Binder substitutions against a Nocardia DUF397 protein

The target was a DUF397 domain-containing protein from an unclassified Nocardia.

Target sequence: MDTNSENAIDLAALTWRKSVHSNPSGNCLEVAELPGGGIALRNGRYPAAFITATRGERDAFLAGVKDGEFDAQ

Starting minibinder: GKKKNLRILEFPFRRSPKSGNLDINLRFITSDGKEGTALLTRDAKTGSASLDAEDQPEVQAAFDKALKKQKKKKYTIIDILFLLIDIAAELNS

Every structure and every verdict on binding here came from computer prediction, and none from measurement.

The first candidate changed binder Leu9 to Phe, in the first strand, and Phe82 to Leu, in the second helix. It came out level with the start in the prediction. Neither version had a reliable placement on the target, and the starting sequence remained the working design.

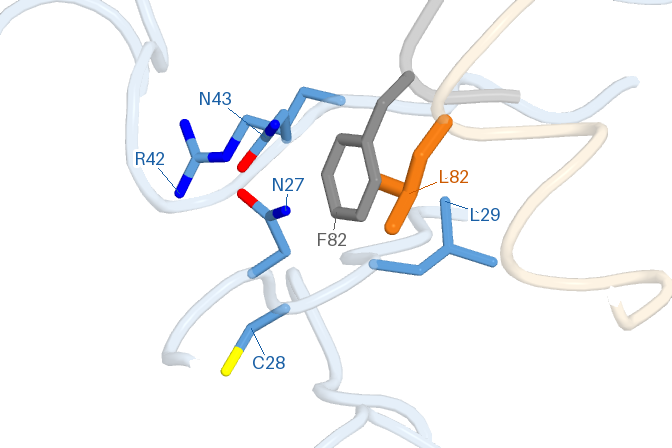
Phe82 to Leu with target Asn27, Cys28, Leu29 and Asn43, showing the old side chain in gray, the new in orange and the target in blue. Throughout, dashed lines are the polar contacts of just the one model drawn; the text goes by what most predictions agree on, which may be fewer bonds.

Arg7 to Tyr, in the first strand, with Ile85 to Tyr, in the second helix, came out behind. The binding mode was still uncertain, so no contact could explain the drop. Both were discarded.

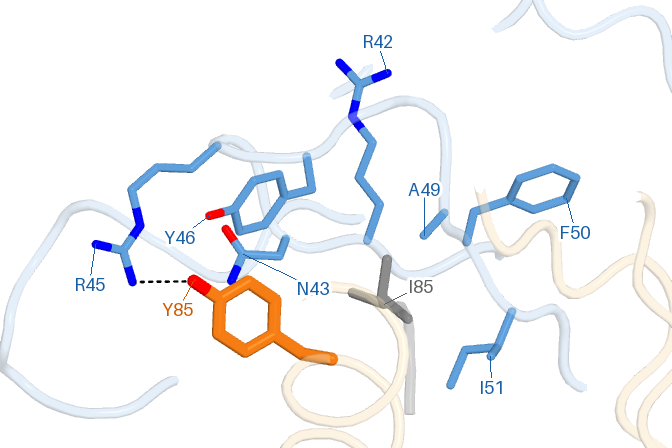
Ile85 to Tyr with target Arg42, Asn43, Phe50 and Ile51.

Lys74 to Arg, in a binder loop, made no real difference to the prediction. It preserved the positive charge, left the placement unresolved and was not kept.

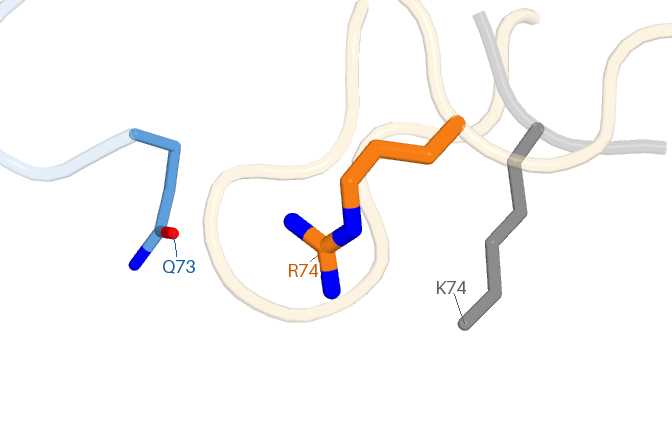
Lys74 to Arg with target Gln73.

Ile29 to Ala, in the second strand, and Ile77 to Glu, in the second helix, together fell behind the working design. Both removed hydrophobic bulk, but without a dependable model of the complex the cause stayed unclear.

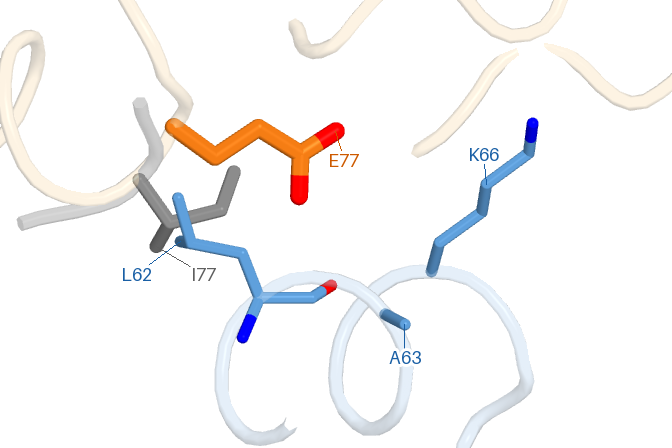
Ile77 to Glu with target Leu62, Ala63 and Lys66, the old binder overlaid on the new pose.

Glu10 to Arg, in the first strand, came out ahead in the prediction. The binder now took a defined position, with Arg10 resting against target Glu57 in a salt bridge. A glutamate there would have faced a like charge, so relief of repulsion may have mattered as much as the new attraction. This became the working design.

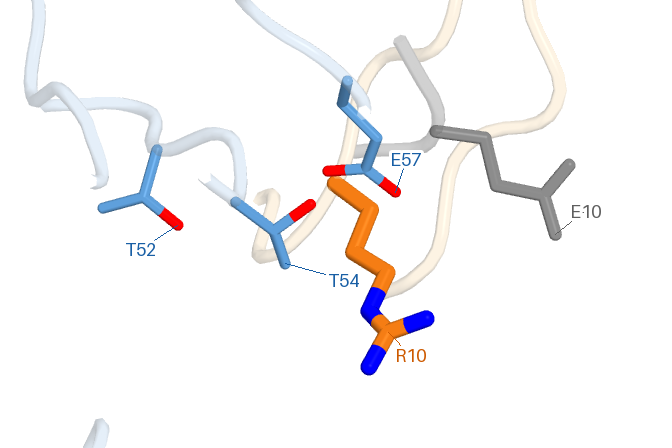
Glu10 to Arg with target Thr52, Thr54 and Glu57, the old binder overlaid on the new pose.

Changing Arg10 to Tyr and nearby Pro12 to Glu put the next candidate behind. Both original residues had packed against target Glu57. Tyr10 lost the salt bridge and only grazed Thr52 and Glu57, Glu12 hardly reached Glu57, and binder Arg7 left target Phe50. Trading a positive charge for a negative one near an acidic residue was a plausible cause, though the two substitutions could not be separated. Neither was kept.

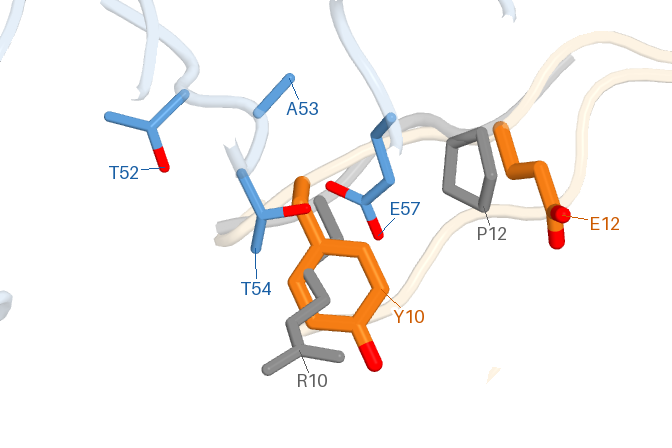
Arg10 to Tyr and Pro12 to Glu with target Thr52, Thr54 and Glu57.

Arg42 to Lys, in the third strand, with Leu81 to Gln, in the second helix, came out far behind. Arg42 had only brushed target Phe70, while Leu81 had packed against target Leu41. The variant no longer docked convincingly, perhaps because a polar amide suited that hydrophobic contact poorly, and it was dropped.

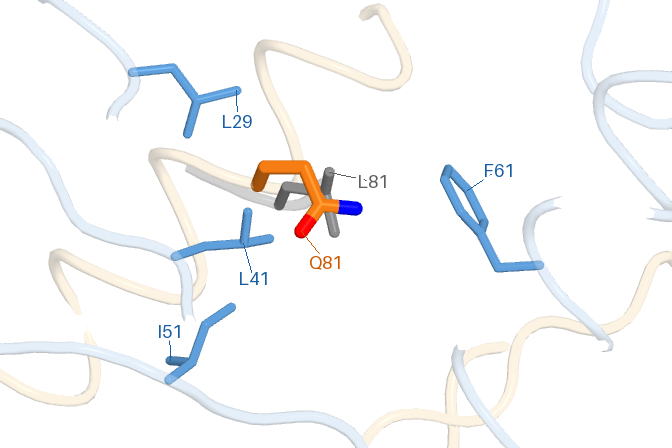
Leu81 to Gln with target Leu29, Leu41, Ile51 and Phe61.

Arg7 to Tyr with Phe13 to Ala, both in the first strand, came out far ahead in the prediction. Tyr7 gave up the arginine's contact with target Phe50 and made no lasting replacement, whereas Ala13 still packed against target Phe61 and Phe70. Elsewhere, binder Arg10 gained packing on Thr54, Arg42 reached Ala72 and the Arg15 backbone hydrogen-bonded to Glu69, although Ile77 lost Phe70. The smaller residue at 13 may have let the strand settle better, but neither substitution was tested alone. Both entered the working design.

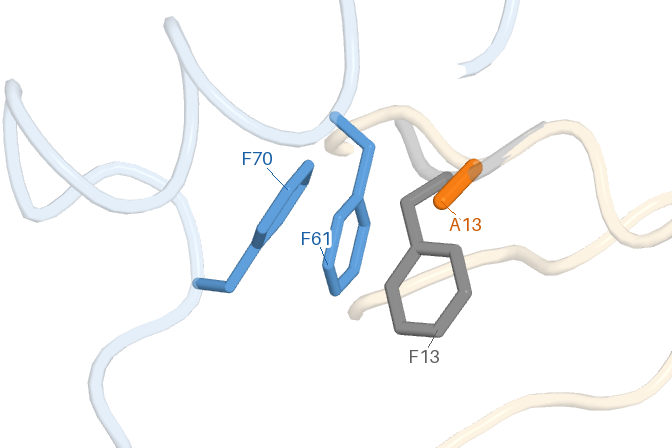
Phe13 to Ala with target Phe61 and Phe70.

Pro12 to Ala, Ser16 to Asn and Lys74 to Arg together came out ahead. Ala12 lay against target Glu57 as proline had, position 16 still had no stable contact, and Arg74 just reached target Gln73. The Arg15 backbone bond to Glu69 disappeared. These contacts did not account for the gain, although alanine generally suits a strand better than proline. All three were carried forward.

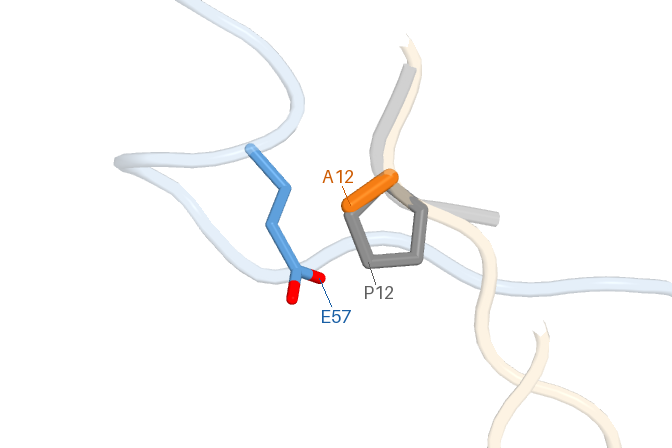
Pro12 to Ala with target Glu57.

With Arg42 changed to Trp, the design fell behind. By this stage the arginine was hydrogen-bonding to the backbone of target Phe70 and Asp71. Tryptophan packed on Phe70 and Ala72 instead, and binder Ala13 lost touch with Phe70. The added packing apparently could not replace those hydrogen bonds, and Arg42 stayed.

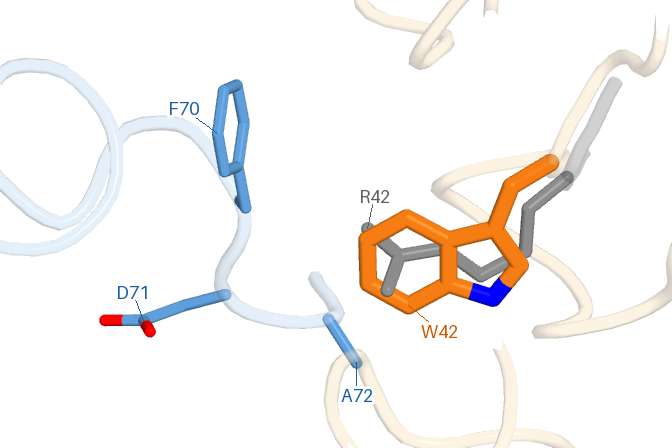
Arg42 to Trp with target Phe70, Asp71 and Ala72.

Arg42 to Ile combined with Leu81 to Phe also came out behind. Ile42 made no consistent target contact. Phe81 added target Leu29 to the leucine's partners, Leu41 and Phe61, and binder Arg15 gained hydrogen bonds with Glu69, but binder Phe11 lost Phe61. Either the missing arginine bonds or crowding by the larger ring could have been responsible. The working design was unchanged.

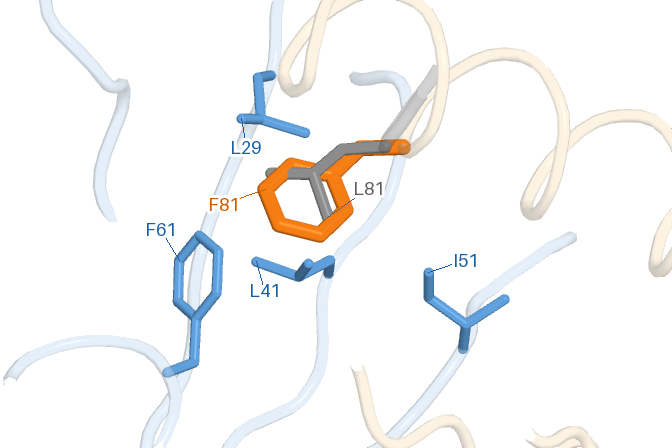
Leu81 to Phe with target Leu29, Leu41, Ile51 and Phe61.

Arg15 to Lys, in the first strand, left the prediction about even. Lysine lay against target Glu69 as arginine had, with the same charge, and a new contact between binder Ile8 and target Asn7 brought no evident benefit. Arg15 was retained.

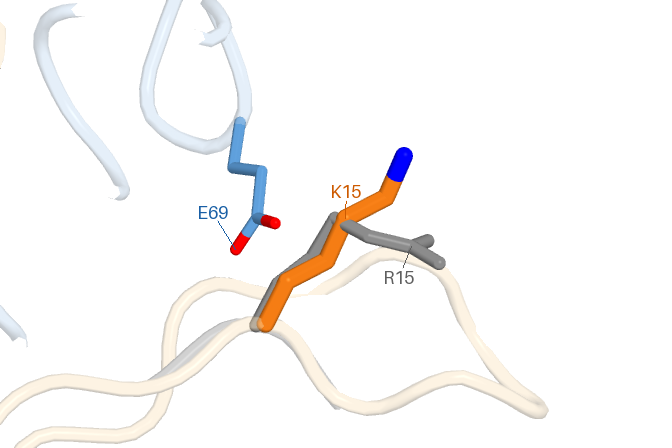
Arg15 to Lys with target Glu69.

Leu9 to Met came out neither ahead nor behind. Methionine lost the leucine's packing on target Ile51 but kept the backbone hydrogen bonding to Thr52, suggesting that the main chain mattered more than the side chain here. It was not adopted.

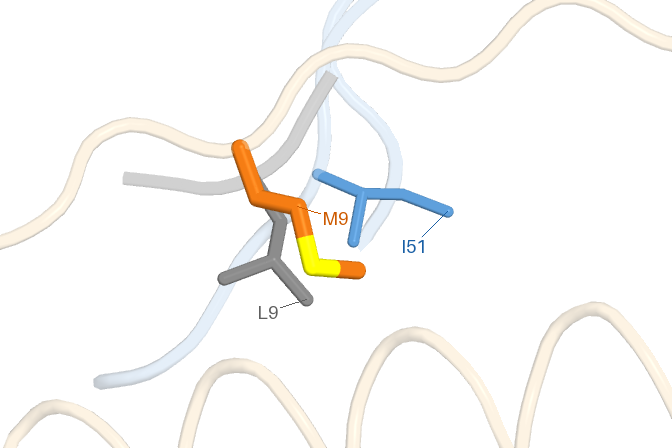
Leu9 to Met with target Ile51.

A candidate carrying Ile8 to Leu, Ala12 to Thr and Leu81 to Lys came out far behind. Ile8 had scarcely touched target Glu6, Ala12 had rested on Glu57, and Leu81 had packed against Leu41 and Phe61. The variant had no trustworthy placement and was set aside. A charge forced among hydrophobic residues seemed the likeliest cause, though it was not isolated.

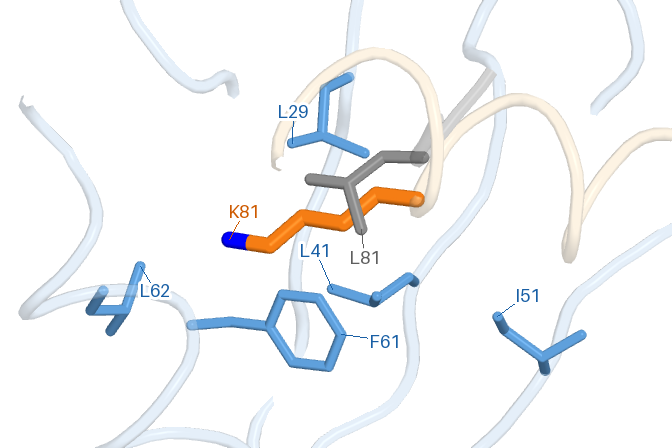
Leu81 to Lys with target Leu29, Leu41, Ile51 and Phe61.

Arg10 to Leu with Arg15 to Gly finished roughly level in the prediction. Leu10 lost the salt bridge and only skimmed target Thr52, Thr54 and Glu57, while Gly15 exchanged packing on Glu69 for a backbone hydrogen bond to it. The salt bridge therefore appeared dispensable in this background, unless the glycine compensated. Both arginines stayed.

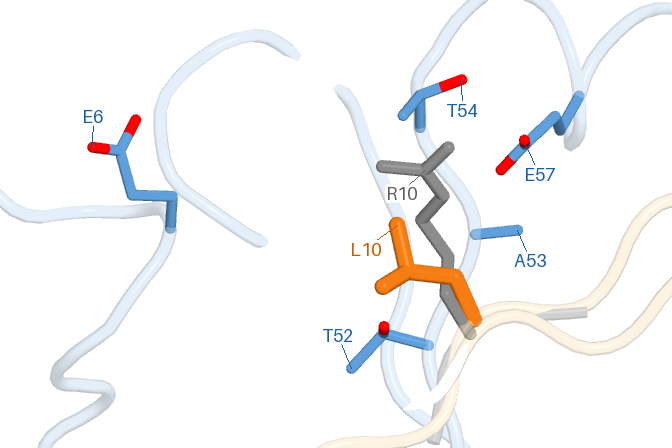
Arg10 to Leu with target Thr52, Thr54 and Glu57.

Arg10 to Pro with Leu81 to Arg came out far behind and was discarded. The model could no longer place the binder with confidence, leaving no support for the former contacts of Arg10 with target Thr54 and Glu57, or of Leu81 with Leu41 and Phe61. Proline could have distorted the strand, and arginine brought a charge to a hydrophobic patch; either might have sufficed.

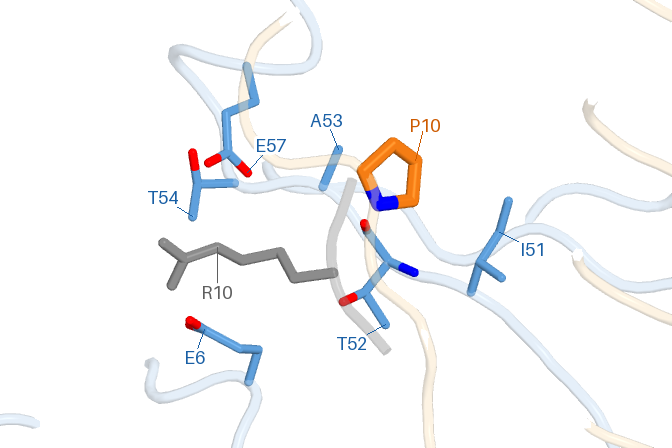
Arg10 to Pro with target Thr52, Thr54 and Glu57, the variant overlaid on the earlier design's pose.

The best design overall carried Arg7 to Tyr, Glu10 to Arg, Pro12 to Ala, Phe13 to Ala, Ser16 to Asn and Lys74 to Arg. It came out far ahead of the start, with a confidently predicted interface.

Final sequence: GKKKNLYILRFAARRNPKSGNLDINLRFITSDGKEGTALLTRDAKTGSASLDAEDQPEVQAAFDKALKKQKKKRYTIIDILFLLIDIAAELNS

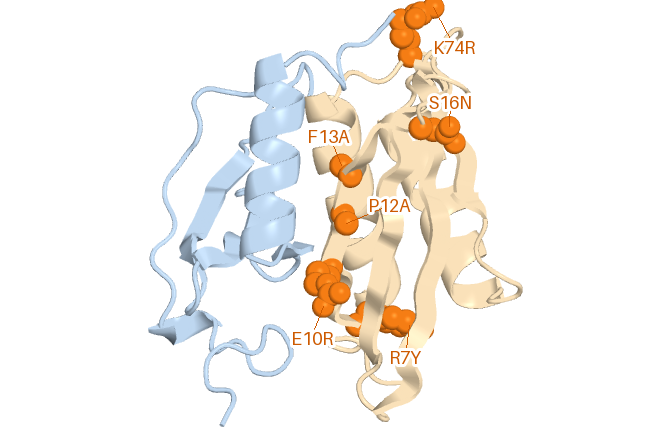
The final complex, with the target pale blue, the binder pale orange and side chains that differ from the start as orange spheres.

The predictions favored a binder that paired a strand with the target and covered the adjoining hydrophobic surface with a helix. Binder Leu9 and Phe11 made backbone hydrogen bonds with target Thr52, and Phe11 also packed against Leu41, Ile51, Ala53 and Phe61. From the helix, Ile77 met target Phe61 and Phe70, Leu81 met Leu41 and Phe61, Phe82 covered Asn27 to Leu29, and Leu84 and Ile85 met Ile51. Hydrophobic side chains appeared to suit these positions, though none was varied alone.

Small alanines at binder positions 12 and 13 belonged to the favored combinations. Arginine was preferred at 42, where it bonded to the backbone of target Phe70 and Asp71. It also suited position 10, opposite Glu57, although avoiding a negative charge there may have mattered more than forming a salt bridge. The side chains at 9 and 15 tolerated the changes tried.

The predictions argued against acidic residues facing target Glu57, hydrophobic replacements for Arg42 and, less certainly, proline at 10. They argued most strongly against polar or charged residues at 81: every candidate with one, always alongside other substitutions, came out far behind.